# Sequence changes in a minibinder for a thiamine-binding protein domain-containing protein

The target was a thiamine-binding protein domain-containing protein.

Target sequence: MTVIALLSVAPVIEGSMSGEVAKAVDALEDYDVEYETNPMGTVIEAESTDELFAAAQAAHEAVDADRVSTVLKIDDKRTRDESAAEKVDAVEDHLGRPARNSGDADDEDAE

Starting minibinder: GDSDAASNTIFVVISSDKGISKAMFEAQYELLKDGKMPKTRKEAEAVIAALQARGFKLSPKAIADLLQNFEEMFRFNQ

Structure prediction before any mutation:
């Protein structure tokens, strides 16, 4: 069974947060989860909420700040056989093209 | 066809204090799952009271942060 979540961990500080966010993401390596960081947070796949919460707690504690803001958006579907990649694939199947609008490949392939 | 349309999005909000345990994530999840996300300040206060009743010791600052975060997350169409 797959649980999918978006994790956001941020120190409440002035200045750059990147070094502390990196510690939070690095903490996920110790857990049996798959993850991918994006500009809005880190997408996590776990086999259970137990694994998810253990990983999220570790990420929260890894940040070296007096105050840390952590938000976990959980996709709690009961009919779980769908990975994060499969959710994107389903949208792209309906679109008939990749679900992205990148500026680096303006004419990648012949039409 | 899928008669199970209960696609539940749950927001677990942890703010401020270091030393948050896995039990806090679990307690919020249990209180908020199955359509129980608060939609009003009174409902958010009830979630916080339920956390306190479960033995979580929340400072006045932590309570204020949780209330604000719940209101920001679920404040919608009054």

All structures and binding effects described here were predicted computationally rather than measured.

## The binder's first helix and strand

The first mutant, D4E with F25P, greatly weakened predicted binding and gave no reliable complex. Binder Asp4, in a loop, had only grazed the target, whereas Phe25 in the first helix had rested against target Phe53, Ala56, Gln57, Thr70 and Leu72. Proline removes that aromatic ring and tends to disrupt helices, making F25P the likelier cause.

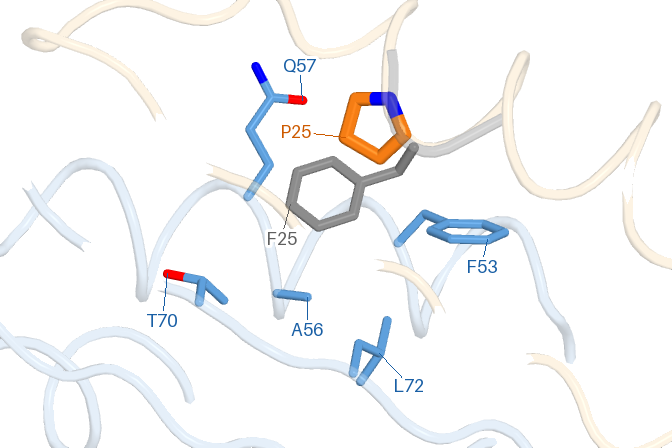
F25P beside target Phe53, Ala56, Gln57, Thr70 and Leu72, with the old side chain gray, the new one orange and target residues blue. Only one of the repeated predictions is pictured each time, with dashes for its possible hydrogen bonds; the discussion ignores those that don't recur across predictions.

When I10T, S15R, S16A and G19A were introduced, the complex was predicted to be much tighter. Binder strand positions 10 and 16 kept their backbone hydrogen bonds to target Ile74 and Val68, while loop residue Ala19 made no steady contact. Binder Ser15 had scarcely reached the target, but Arg15 lay against target Ser69 and hydrogen-bonded to it. Binder Asp17 also gained a salt bridge to target Arg67, and binder Val12 met target Phe53. No single change could be credited, and all four were carried forward as the running best.

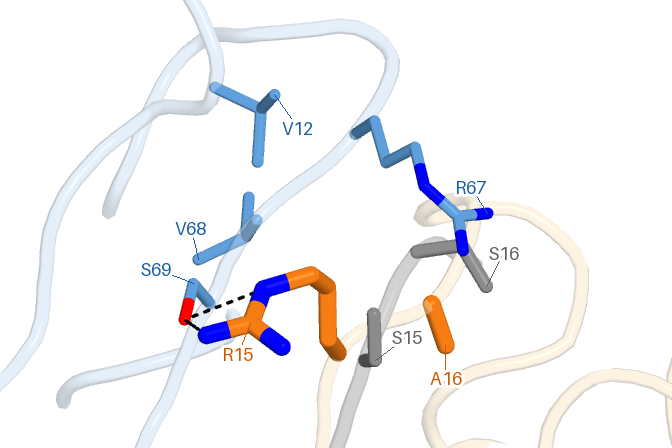
S15R and S16A with target Val12, Arg67, Val68 and Ser69.

Judged against the running best, A5E, T10I, R15S and K61E conferred sharply diminished predicted binding. Binder loop position 5 stayed out of contact, and Ile10 preserved the backbone pairing. Ser15, however, lost the hydrogen bond to target Ser69, and binder Asp17 lost its salt bridge. Removing the like-charge pairing between Lys61, in the binder's third helix, and target Arg67 apparently did not compensate.

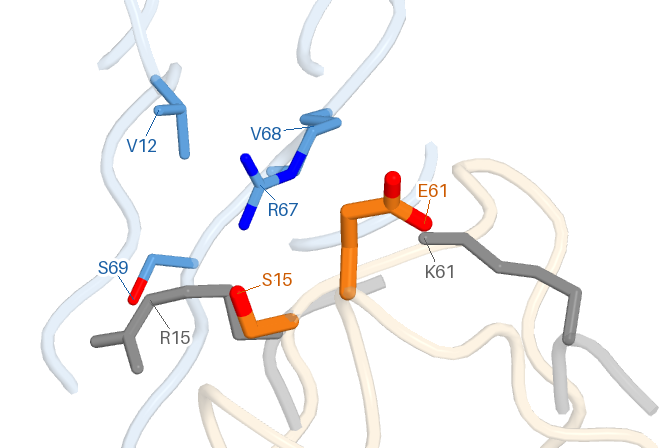
R15S and K61E with target Val12, Arg67, Val68 and Ser69.

## Contacts around target Arg67 and the adjoining surface

D4E, A16G, D17Q and K18R together weakened modelled binding. Binder Glu4 made no steady contact, and Gly16 retained the strand pairing. In the following loop, Arg18 gained a salt bridge to target Asp64 but lacked the backbone bond that Lys18 had made to target Asp66. Neutral Gln17 exchanged the salt bridge to target Arg67 for a backbone bond to target His60. These losses, perhaps with glycine's flexibility, may have outweighed the gains.

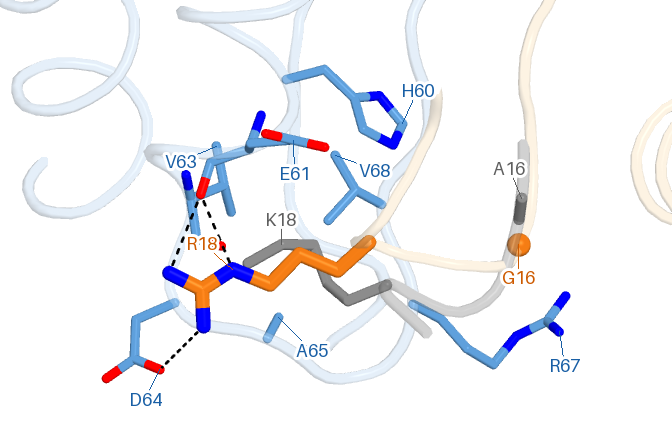
K18R and A16G with target His60, Glu61, Val63, Asp64, Ala65, Arg67 and Val68.

With D17V and Q68I introduced, the computed complex was far weaker. Binder position 68, in the third helix, had no steady contact before or after. Val17, like Gln17, bonded to target His60 through its backbone and could not pair with the charge of target Arg67. Binder Lys18 also lost hold of target Glu61, suggesting that the end of the strand had shifted.

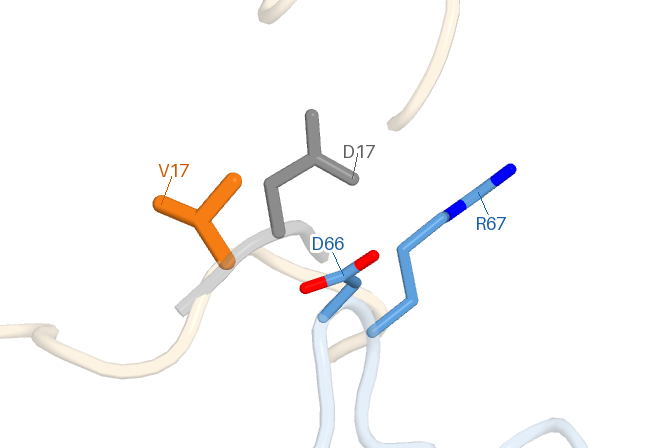
D17V with target Asp66 and Arg67.

Relative to the running best, A6V, D17E, F25R and Q68E conferred much poorer predicted binding, with no dependable binding mode. Binder positions 6 and 68 had lacked steady contacts, and Glu17 preserved the negative charge, albeit on a longer side chain. F25R seemed the most disruptive, placing a charge where a ring had covered target Phe53, Ala56, Gln57 and His60.

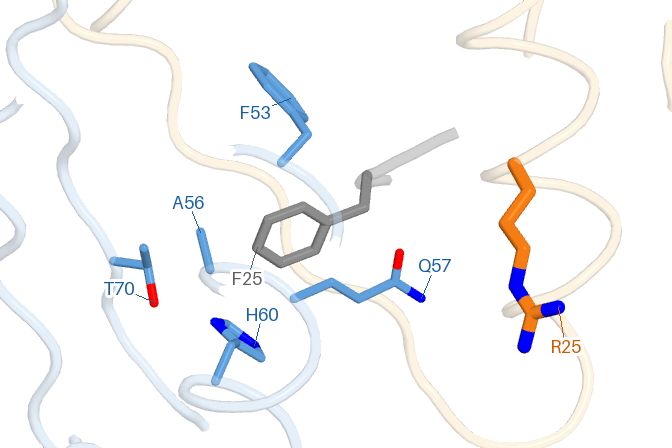
F25R, laid onto the earlier design's pose, with target Phe53, Ala56, Gln57, His60 and Thr70.

## The strand pairing and the target's helical face

F11Y, R15D, D17T and L32F severely weakened predicted binding, leaving the placement of the binder uncertain. Binder Phe11, in the strand, had lain against target Lys73, and Leu32, in the first helix, against target Phe53. Both replacements could in principle have packed similarly. The more suspect changes removed Arg15 from target Ser69 and the charge of Asp17 from target Arg67.

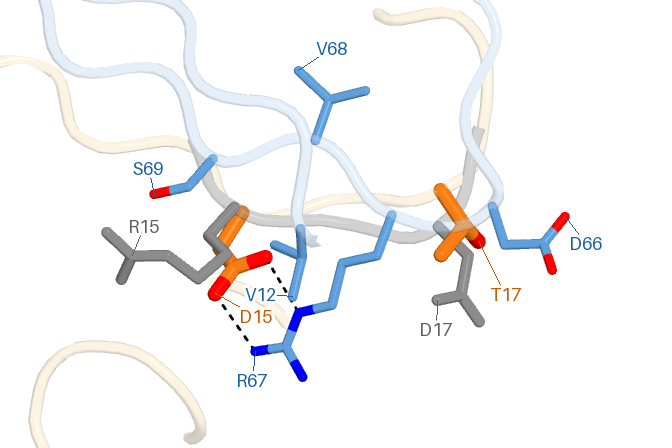
R15D and D17T with target Val12, Asp66, Arg67, Val68 and Ser69.

When F11E and D17A were introduced, the complex was expected to be much weaker and could not be modelled with confidence. Binder Ala17 could not form the salt bridge to target Arg67. Glu11 offered an opposite charge to target Lys73, but gave up the ring that had rested on that lysine. Either loss could have been responsible.

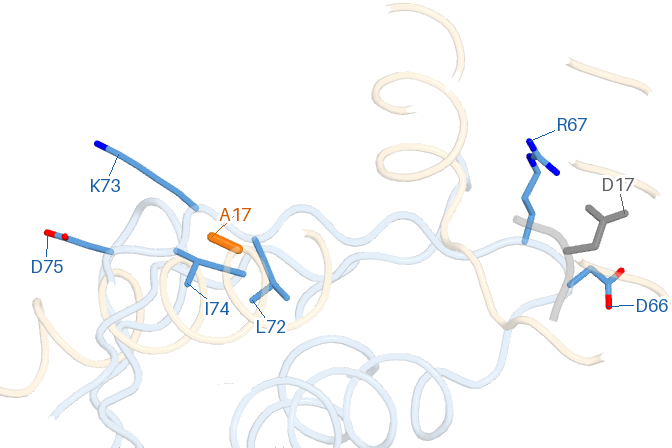
D17A, laid onto the earlier design's pose, with target Asp66, Arg67, Leu72, Lys73, Ile74 and Asp75.

Against the running best, V12M and R15Y conferred greatly diminished predicted binding and no settled arrangement. Binder Val12 had touched target Phe53 while pairing with the backbone of target Leu72. Methionine is longer and less inclined to form strands, so it may have fitted poorly, while Tyr15 displaced the arginine that had engaged target Ser69.

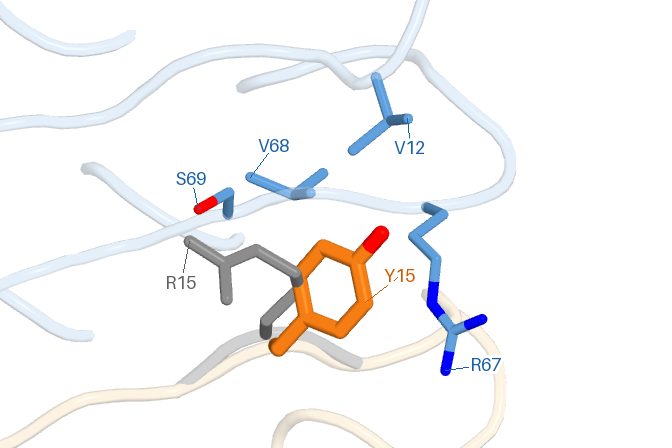
R15Y with target Val12, Arg67, Val68 and Ser69.

F11Q with D17W also weakened computed binding greatly, and no trustworthy complex emerged. As with F11E and D17A, the binder lost both its ring beside target Lys73 and its carboxylate beside target Arg67, so the two effects remained entangled.

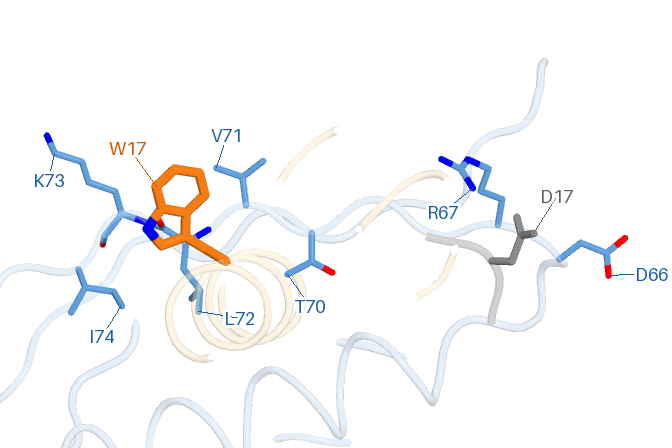
D17W, laid onto the earlier design's pose, with target Asp66, Arg67, Thr70, Val71, Leu72, Lys73 and Ile74.

On introduction of I14L and Y29R, the predicted complex was weaker. Binder Leu14 kept the backbone bond to target Thr70. Tyr29, in the binder's first helix, had hydrogen-bonded to target Thr49 and Asp50 and packed against both and Phe53. Arg29 formed a salt bridge with Asp50 and still touched Phe53, but lost Thr49. A ring bearing a hydroxyl may suit this mixed polar and nonpolar patch better than a charge.

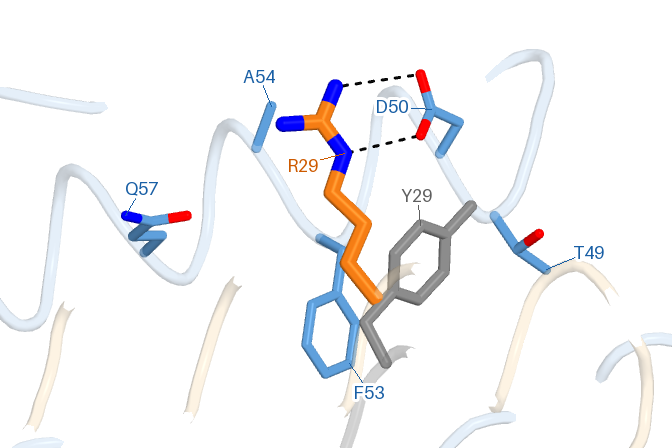
Y29R with target Thr49, Asp50, Phe53, Ala54 and Gln57.

Judged against the running best, F11Y and Q68E conferred improved predicted binding, and this mutant took its place. Binder Tyr11 lay against target Lys73 as phenylalanine had, Glu68 made no steady contact, and binder Phe25 lost touch with target Phe53. The contacts did not explain the gain. Both changes had earlier appeared in mutants that fared badly, showing how accompanying changes can obscure an effect.

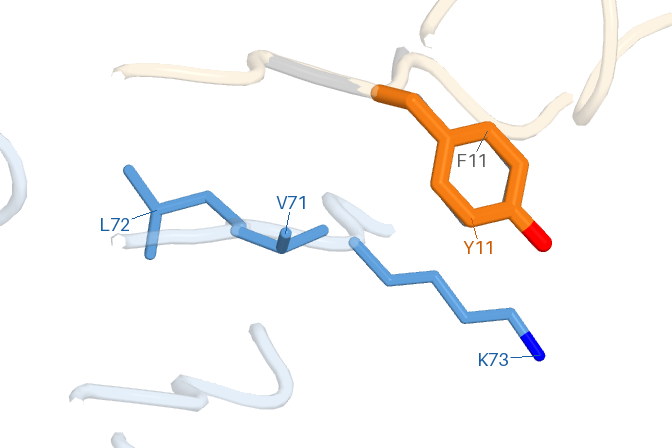
F11Y with target Val71, Leu72 and Lys73.

## Contacts around target Phe53, Asp76 and Ser69

S21A with L32Y strengthened predicted binding, and both were carried into the running best. In the binder's first helix, Ala21 gave up a hydrogen bond to target His60. Where Leu32 had reached only target Phe53, Tyr32 also packed against target Thr49, Ile74 and Asp76, and hydrogen-bonded to Asp76. Binder Thr10 gained a bond to the same aspartate, and binder Thr9 met target Ile74. Tyrosine's reach across the target's helix and strand was the likeliest explanation.

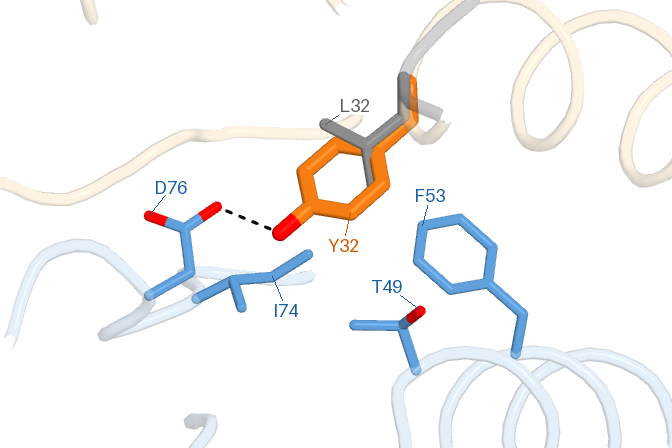
L32Y with target Thr49, Phe53, Ile74 and Asp76.

When S3D, T10I, R15G and Y32M were introduced, the modelled complex was far weaker and its geometry unreliable. Binder Ser3, in a loop, had made no steady contact. The other changes removed the hydroxyls of Thr10 and Tyr32 from target Asp76, and the side chain of Arg15 from target Val12, Arg67 and Ser69. Both ends of the strand pairing had probably lost support.

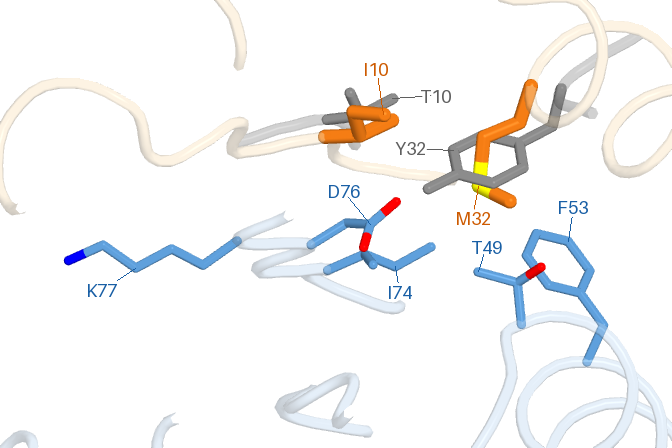
Y32M and T10I with target Thr49, Phe53, Ile74, Asp76 and Lys77.

Compared with the running best, Y32Q and E68A conferred much weaker predicted binding. Binder Glu68 had only brushed target Arg67, and Ala68 made no steady contact. Gln32 retained only target Phe53, while the hydrogen bonds from binder Thr10 to target Asp76 and from binder Tyr29 to target Thr49 disappeared. Polarity alone seemed a poor substitute for the ring, which may also have steadied its neighbours.

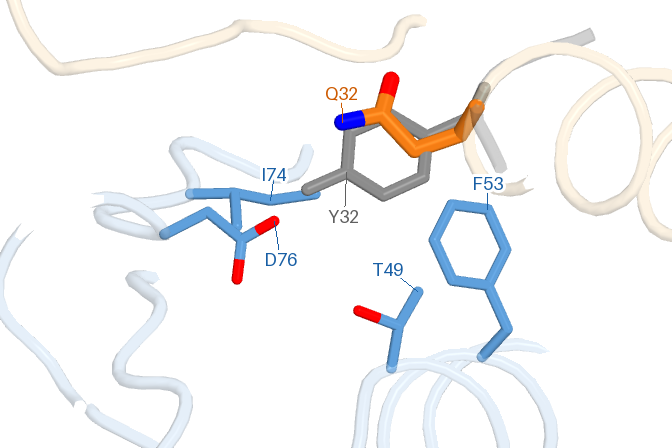
Y32Q with target Thr49, Phe53, Ile74 and Asp76.

I14V with R15F greatly weakened predicted binding, although the local contacts offered little explanation. Binder Val14 kept its backbone bond to target Thr70 and touched target His60. Phe15 covered the same target residues as arginine and added a backbone bond to target Arg67. The losses lay farther away, where binder Thr10 and Tyr32 loosened from target Asp76, possibly through a shift of the strand.

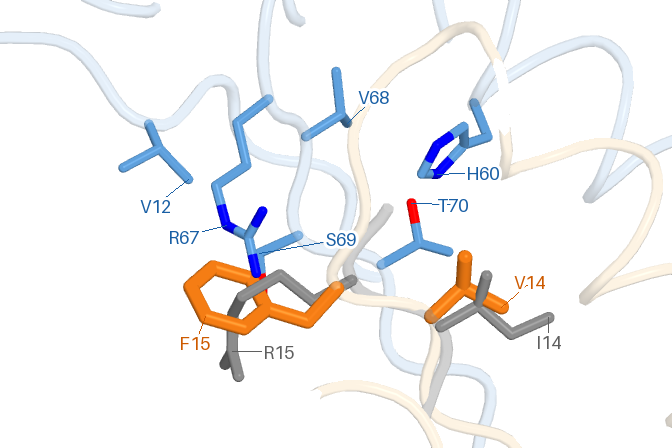
R15F and I14V with target Val12, His60, Arg67, Val68, Ser69 and Thr70.

When R15D and Y32F were introduced, the complex was predicted to be weaker. Binder Asp15 gained a salt bridge and a backbone bond to target Arg67 and still touched target Ser69, but no longer reached target Val12. Phe32 preserved tyrosine's packing without its hydrogen bond to target Asp76. The retained ring might explain why the decline was smaller than with Met32 or Gln32, although the accompanying changes differed.

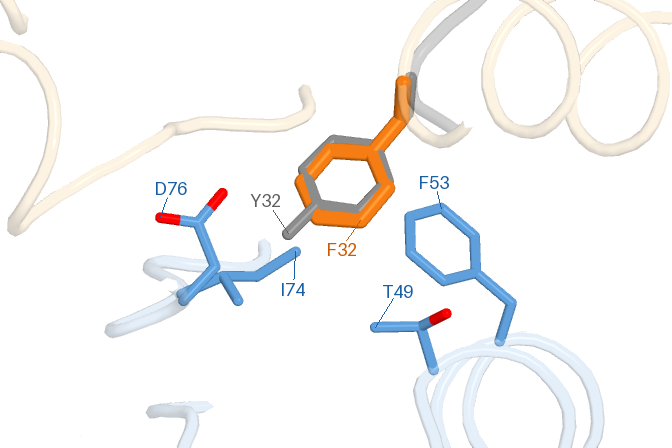
Y32F with target Thr49, Phe53, Ile74 and Asp76.

## Preferences of the target surface

The best design overall carried I10T, F11Y, S15R, S16A, G19A, S21A, L32Y and Q68E. It had a confidently modelled interface and was predicted to bind far better than the starting minibinder.

Final sequence: GDSDAASNTTYVVIRADKAIAKAMFEAQYELYKDGKMPKTRKEAEAVIAALQARGFKLSPKAIADLLENFEEMFRFNQ

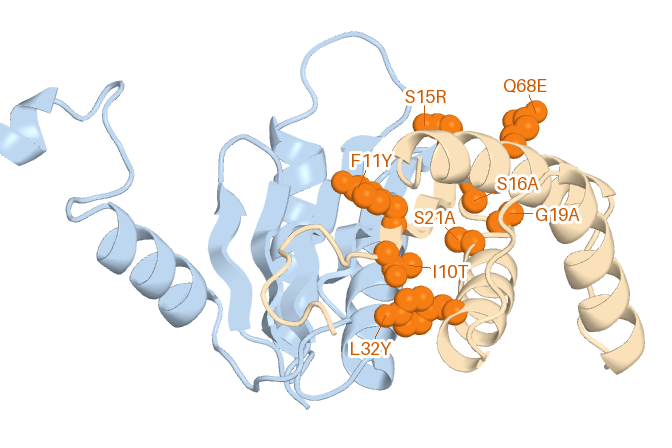
The final complex, with the target pale blue, the binder pale orange and side chains that differ from the start shown as orange spheres.

Because every mutant combined changes, preferences at individual positions remained inferences. The predictions favored a binder strand whose positions 10, 12, 14 and 16 paired with the backbones of target Ile74, Leu72, Thr70 and Val68. Along it, they favored threonine at 10 for target Asp76, an aromatic ring at 11 against target Lys73, and β-branched valine and isoleucine at 12 and 14. Arginine was preferred at 15, across target Val12, Arg67 and Ser69, and aspartate at 17 for a salt bridge to target Arg67, which binder Asp65 also engaged.

On the binder's first helix, the predictions favored aromatic side chains: Phe25 against target Ala56, Gln57 and His60, and tyrosines at 29 and 32, whose rings packed against target Phe53 and whose hydroxyls could reach target Thr49, Asp50 and Asp76. They disfavored mutants that put proline or arginine at binder position 25, removed the rings at 11, 29 or 32, or replaced Arg15 or Asp17, even when a new salt bridge was gained in exchange.